Target, the Activator of Hsp90 ATPase homologue 1/2-like C-terminal domain-containing protein from Alphaproteobacteria (possibly a single domain of it): MTDDPVSALGANRRTDRASRFIRATPKRVYQALTDPGQFAHWIAPEGARATIDRFEPEPDGALQITLTFDPRSGSAKTTANTDVVKGRFLTLDRGRCVKQAFEFESTDPAFAGTMTMTWRLALALGGTTVEVTAEDVPPGISAADHHAGMASSLANLAALFEQDDAA

Starting design, an 89-residue minibinder: NKKKKREEEELEFALEMLDDLDEYIDEILDEMGDGEMKRSLKRRIRIIRSLLKSGDPRARRIGYRLFRILIYIVIFLEFRRERRRRRRR

The site spans the target's Arg23 to Arg28, where a loop enters a helix, together with the strand residues Arg96, Leu123 and Ala124 and the loop from Leu125 to Gly127. The binder meets it with helices 1 and 3. All structures and outcomes here are computed, and none has been measured in an experiment. Each round makes one or two substitutions in the running best, initially the starting design.

Round 1 assesses p.Ile71Thr, and the variant is predicted to bind far more strongly than the running best. In helix 3, threonine lies against target Leu123 and Leu125 just as isoleucine does, while binder Ile75 gains contact with target Ala124. The smaller side chain may let the helix settle closer to the strand. The substitution is carried forward.

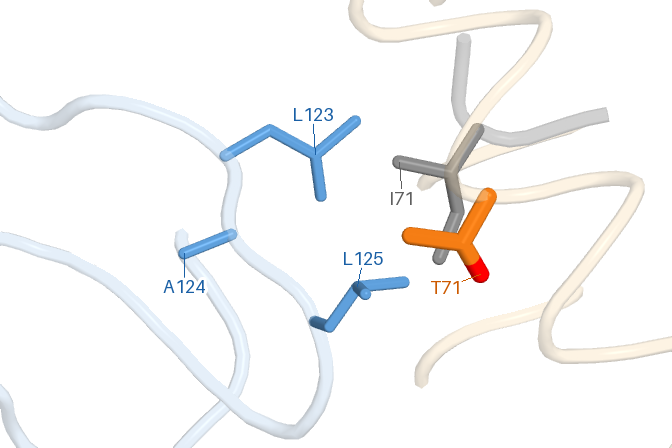
Binder p.Ile71Thr beside target Leu123, Ala124 and Leu125, with the old side chain gray, the new one orange and target residues blue. Each close-up shows one of several predicted models, with close polar atoms joined by dashes; only those that persist from model to model count as bonds in the text.

In round 2, the binder with p.Arg81Asn is predicted to underperform the running best by a wide margin. Arg81, in helix 3, sits near the like-charged target Arg96, whereas asparagine makes no lasting contact. Binder Tyr24 also loses its packing against Arg96. Despite the apparent repulsion, Arg81 may help organize this edge of the interface.

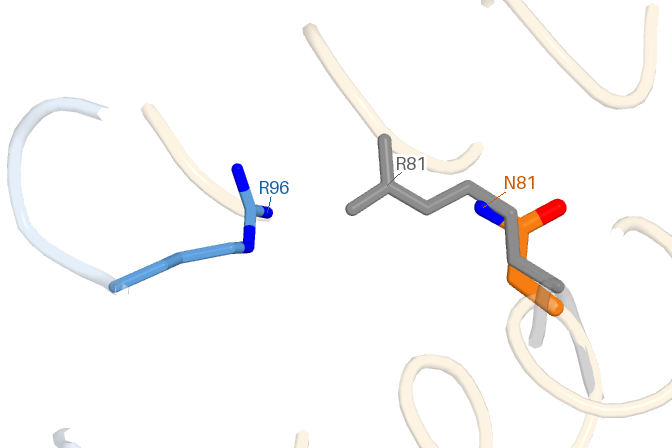
Binder p.Arg81Asn near target Arg96.

In round 3, p.Tyr24Phe/p.Val74Thr produces much looser predicted binding than the running best. In helix 1, phenylalanine keeps tyrosine's contact with target Arg96 but loses the one with Leu123. In helix 3, threonine still meets target Leu123, but brings a hydroxyl to a nonpolar surface. Either change could account for the decline.

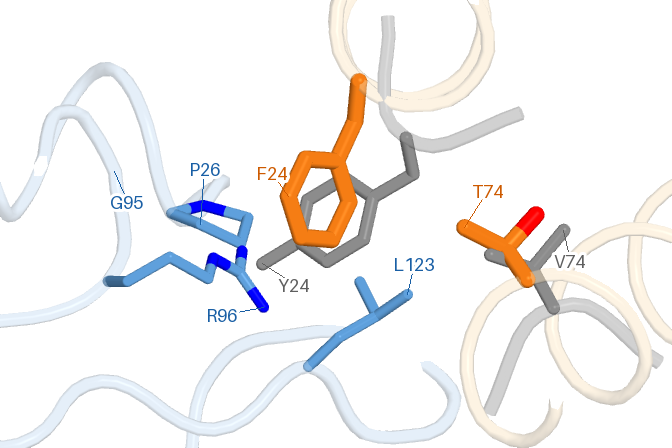
Binder p.Tyr24Phe/p.Val74Thr with target Pro26, Gly95, Arg96 and Leu123.

Upon p.Lys2Leu in round 4, the complex is predicted to form about as readily. Lys2, at the start of helix 1, only grazes target Asp165, and leucine has no stable partner. The position appears peripheral, and the running best is unchanged.

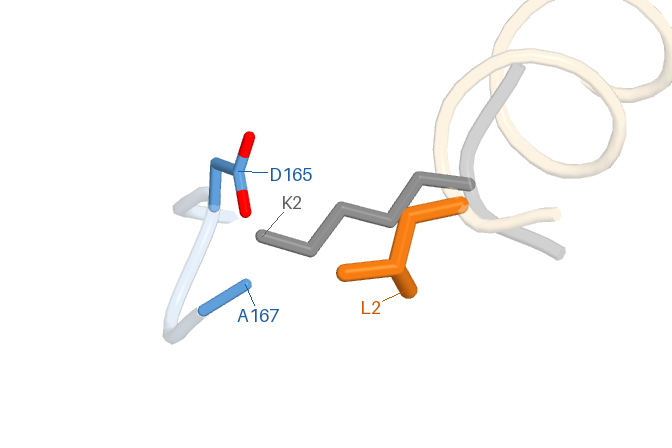
Binder p.Lys2Leu near target Asp165 and Ala167.

In round 5, it would seem that p.Phe13His/p.Arg68Leu leaves predicted affinity far lower. Phe13, in helix 1, rests on target Ala24, Thr25 and Gly126. Histidine trades Thr25 for Arg23 and hydrogen-bonds to the Gly126 backbone. In helix 3, leucine packs against target Leu125, which arginine only brushes. However, binder Met17 shifts from target Pro26 and Leu123 toward Gly126. That lost nonpolar packing may outweigh the gains, though neither substitution can be singled out.

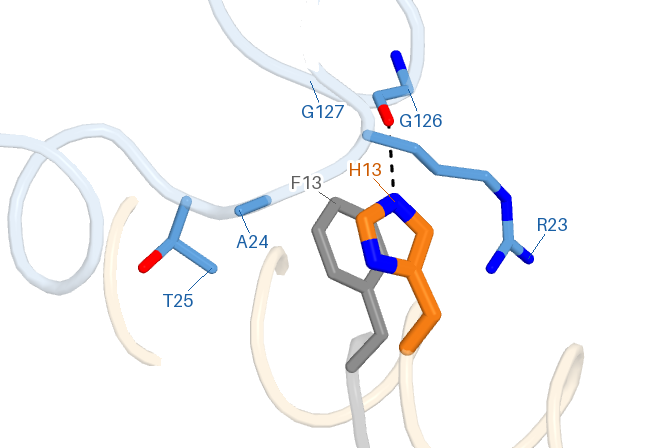
Binder p.Phe13His beside target Arg23, Ala24, Thr25, Gly126 and Gly127.

Round 6 assesses p.Lys5His, and the variant is expected to bind about as strongly as the running best. Lys5, in helix 1, forms a salt bridge with target Asp165, while histidine makes no persistent contact. An ion pair so near both chain ends probably contributes little. The substitution is not retained.

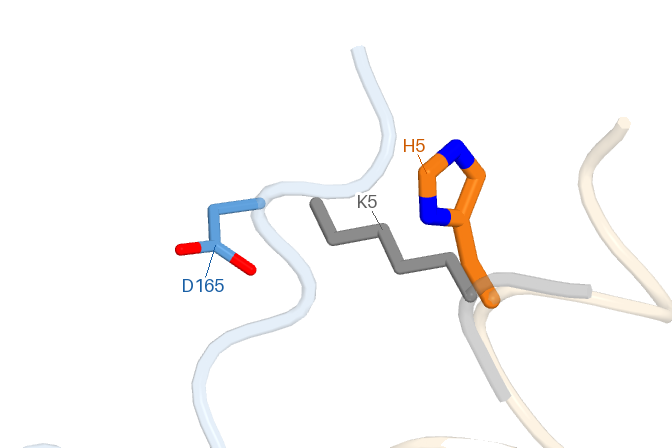
Binder p.Lys5His near target Asp165.

In round 7, the binder with p.Glu16Tyr falls far short of the running best in predicted binding. Glu16, in helix 1, forms a salt bridge with target Arg28. Tyrosine hydrogen-bonds to that arginine and adds contact with target Thr25, but carries no charge, and binder Met17 slips off target Pro26 and Leu123. A neutral hydrogen bond seems a poor replacement for the ion pair.

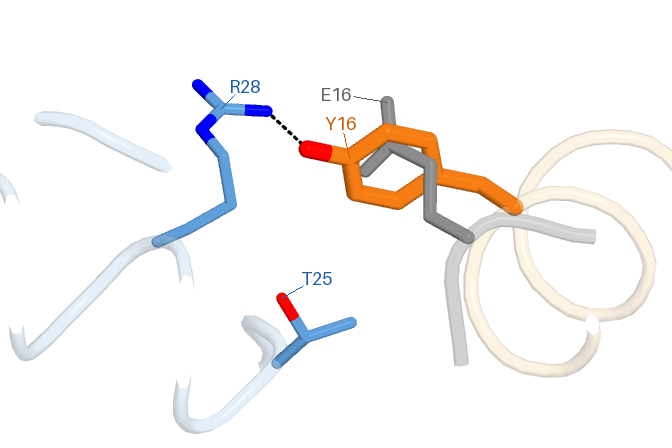
Binder p.Glu16Tyr beside target Thr25 and Arg28.

In round 8, p.Tyr24Asp gives much looser modelled binding than the running best. Aspartate abandons the ring's packing against target Arg96 and Leu123 and pairs with target Lys27. Meanwhile, binder Glu23 loses its own salt bridge to Lys27, and binder Asp20 its hydrogen bond to the Lys27 backbone. The new charge apparently displaces existing interactions and leaves nonpolar surface uncovered.

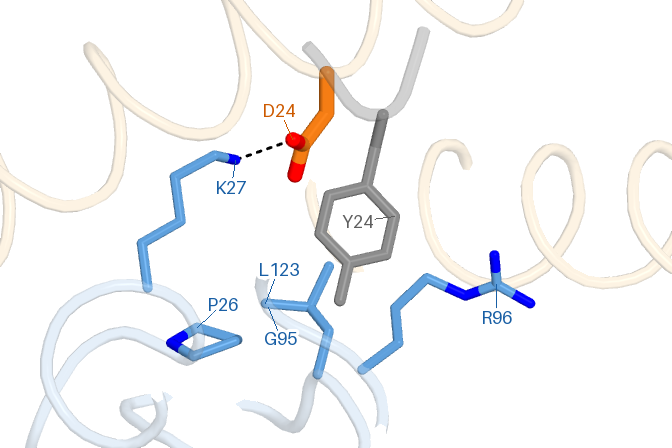
Binder p.Tyr24Asp with target Pro26, Lys27, Gly95, Arg96 and Leu123.

With p.Arg46Lys in round 9, the complex is expected to form about as readily as before. This helix 2 position keeps its positive charge, and neither side chain engages the target consistently. The running best stands.

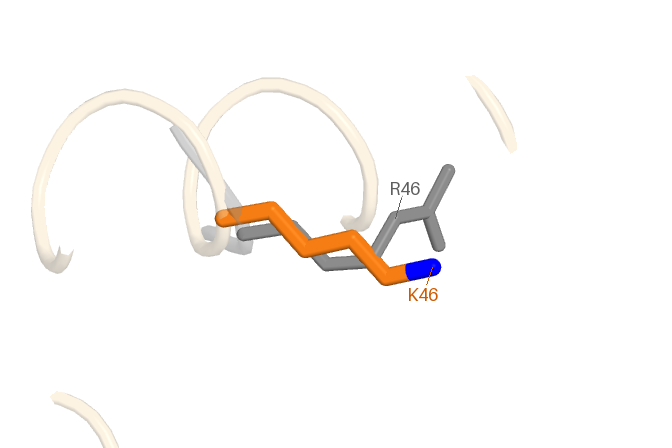
Binder p.Arg46Lys, with no target residue near enough to be drawn.

In round 10, p.Glu9Lys/p.Tyr72Leu appears to leave predicted affinity higher. In helix 1, Glu9 has no regular partner, while lysine just reaches target Asp164. In helix 3, leucine packs against target Leu125, which tyrosine scarcely meets. Better charge matching and closer nonpolar contact are both plausible causes. Both substitutions join the running best.

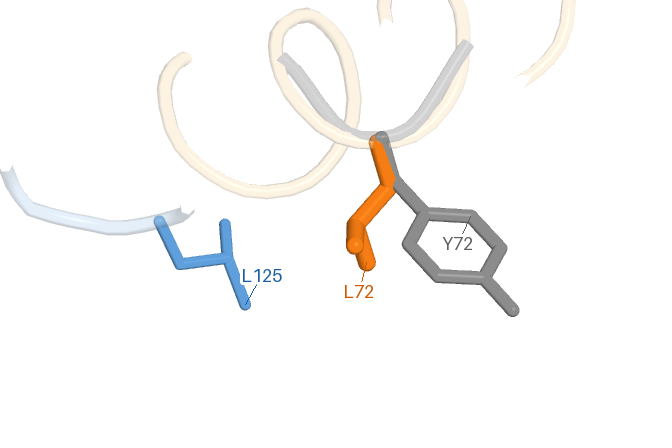
Binder p.Tyr72Leu beside target Leu125.

Round 11 assesses p.Asp20Gly/p.Glu78Arg, and the variant is predicted to bind far less strongly than the running best. Glycine, a poor helix former, gives up Asp20's contacts with target Pro26 and Lys27, including the backbone hydrogen bond. In helix 3, arginine replaces Glu78's salt bridge to target Arg96 with a hydrogen bond to the target Leu123 backbone. Binder Glu23 also releases target Lys27. With polar anchors lost on both helices, the cost cannot be apportioned.

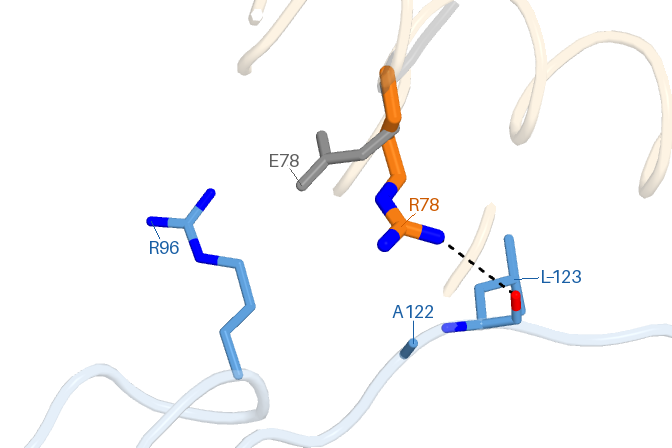
Binder p.Glu78Arg with target Arg96, Ala122 and Leu123.

In round 12, the binder with p.Tyr24Met is predicted to underperform the running best. Methionine preserves contact with target Leu123 but not with Arg96, and binder Glu23 no longer packs against target Lys27. The penalty is milder than with aspartate, suggesting that a nonpolar chain does part of tyrosine's job.

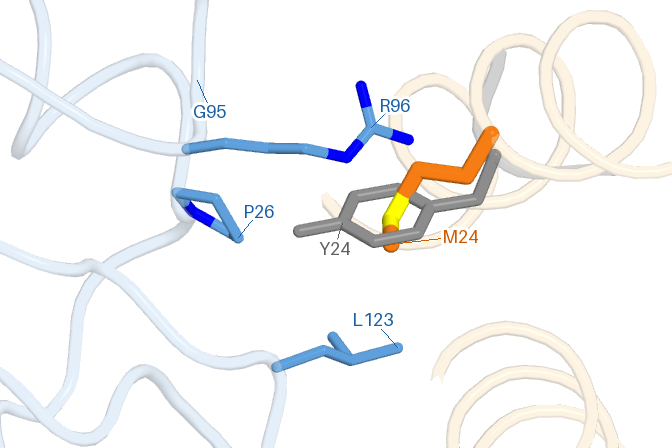
Binder p.Tyr24Met with target Pro26, Gly95, Arg96 and Leu123.

In round 13, p.Tyr24Asp/p.Thr71Phe produces far looser predicted binding than the running best. Tyr24 and Thr71 both contact target Leu123, but the variant cannot be placed reliably on the target, so its contacts are unknown. Phenylalanine may crowd the strand, although p.Tyr24Asp is already very costly alone.

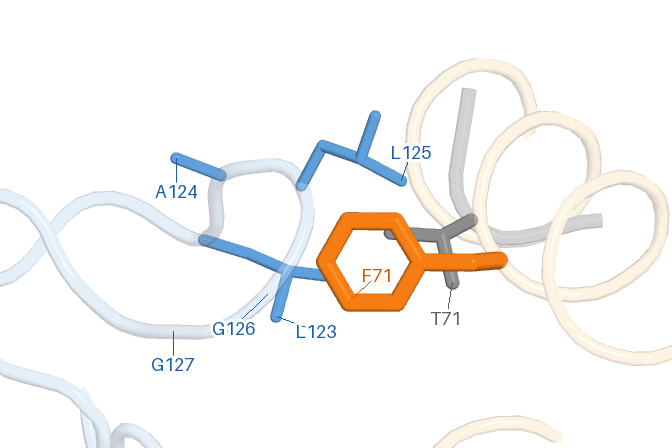
Binder p.Thr71Phe beside target Leu123, Ala124, Leu125, Gly126 and Gly127.

Upon p.Leu72Val in round 14, the modelled complex forms about as readily. Both side chains lie against target Leu125, so this spot seems to accept either size of aliphatic residue. Leucine stays in the running best.

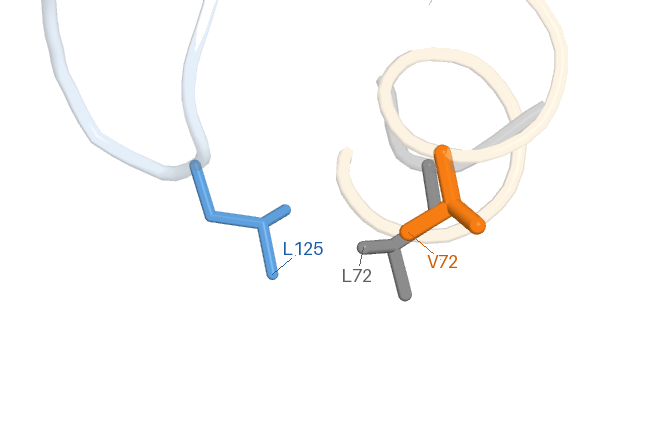
Binder p.Leu72Val beside target Leu125.

In round 15, it would seem that p.Glu16Met leaves computed affinity much lower. Methionine still lies along target Arg28 but cannot form the salt bridge. Binder Asp20 moves its hydrogen bond from the target Lys27 backbone to Thr25, and binder Glu23 loses a salt bridge with target Arg94. Together with the tyrosine result, this points to a need for negative charge at position 16.

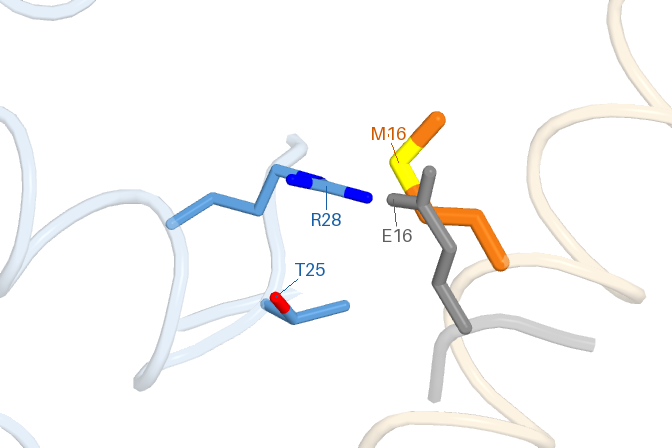
Binder p.Glu16Met beside target Thr25 and Arg28.

Round 16 assesses p.Met17Tyr/p.Asp20Asn, and the variant is predicted to bind more strongly than the running best. In helix 1, tyrosine keeps methionine's contacts with target Thr25, Pro26, Leu123 and Gly127, and adds hydrogen bonds to the backbone of target Ala124 and Gly127. Asparagine retains the bond to the target Lys27 backbone while exchanging contact with Pro26 for Thr25. Binder Tyr24 gains target Pro26, and binder Thr71 loses target Leu123. The new hydrogen bonds are a plausible source of the gain, but neither substitution is tested alone. Both are carried forward.

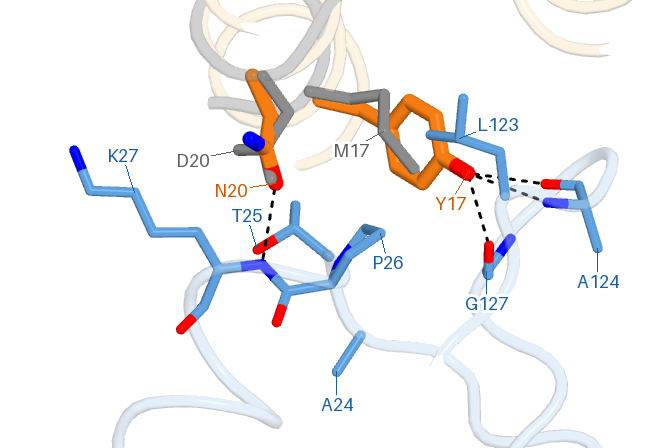
Binder p.Met17Tyr/p.Asp20Asn with target Ala24 to Lys27, Leu123, Ala124 and Gly127.

In round 17, the binder with p.Lys9Tyr/p.Arg81Lys is expected to trail the running best by far. Lys9 by now hydrogen-bonds to the backbone of target Asp164, whereas tyrosine only skims target Arg23. Lysine at position 81 keeps the like charge near target Arg96 but loses arginine's packing against it. Binder Tyr24 also leaves target Pro26. Either substitution, or both, may be responsible.

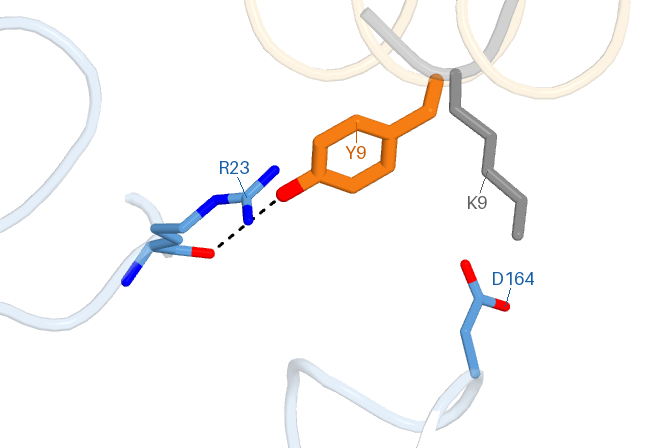
Binder p.Lys9Tyr near target Arg23 and Asp164.

In round 18, p.Glu16Pro/p.Arg81Asn gives much looser predicted binding than the running best. Proline removes the salt bridge to target Arg28, hardly reaches target Thr25 and may distort helix 1. Asparagine again loses contact with target Arg96. The result agrees with the single substitutions at both positions.

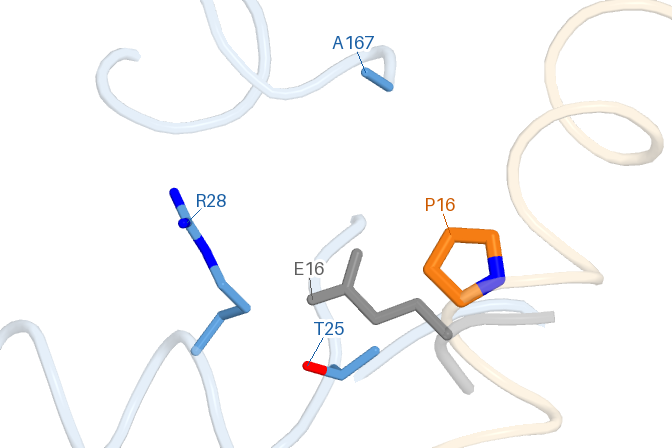
Binder p.Glu16Pro with target Thr25, Arg28 and Ala167.

The best design overall comes from round 16 and carries p.Glu9Lys/p.Met17Tyr/p.Asp20Asn/p.Ile71Thr/p.Tyr72Leu. It is predicted to bind far more strongly than the starting design, through a confidently modelled interface.

Final design: NKKKKREEKELEFALEYLDNLDEYIDEILDEMGDGEMKRSLKRRIRIIRSLLKSGDPRARRIGYRLFRILTLIVIFLEFRRERRRRRRR

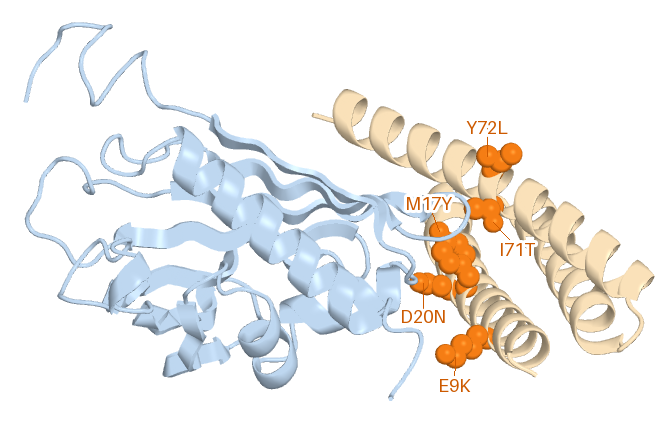
The final complex, with the target pale blue, the binder pale orange and side chains that differ from the start as orange spheres.

For this target, the predictions favor a nonpolar center with specific polar contacts around it. On binder helix 1, Tyr17 covers target Pro26 and Leu123 and bonds to the backbone of target Ala124 and Gly127. Binder Tyr24 spans target Pro26, Arg96 and Leu123, and in the final design also bonds to the target Gly95 backbone. Binder position 16 favors glutamate opposite target Arg28, and position 20 suits a short polar side chain that reaches the target Lys27 backbone. Binder Phe13 against the target loops and Lys9 near target Asp164 belong to the favored design, though both positions are varied only in pairs.

On binder helix 3, the predictions favor threonine over isoleucine at position 71 and accept leucine or valine at 72, both against target Leu125. Binder Val74 and Ile75 cover target Leu123, while binder Glu78 and Arg81 meet target Arg96. Binder positions 2, 5 and 46 tolerate the changes tried. The changes to avoid are removing the charge at binder position 16, replacing the Tyr24 ring, and shortening Arg81 to relieve an apparent repulsion. Added salt bridges or hydrogen bonds are not favored where they come at the expense of packing on target Pro26 and Leu123.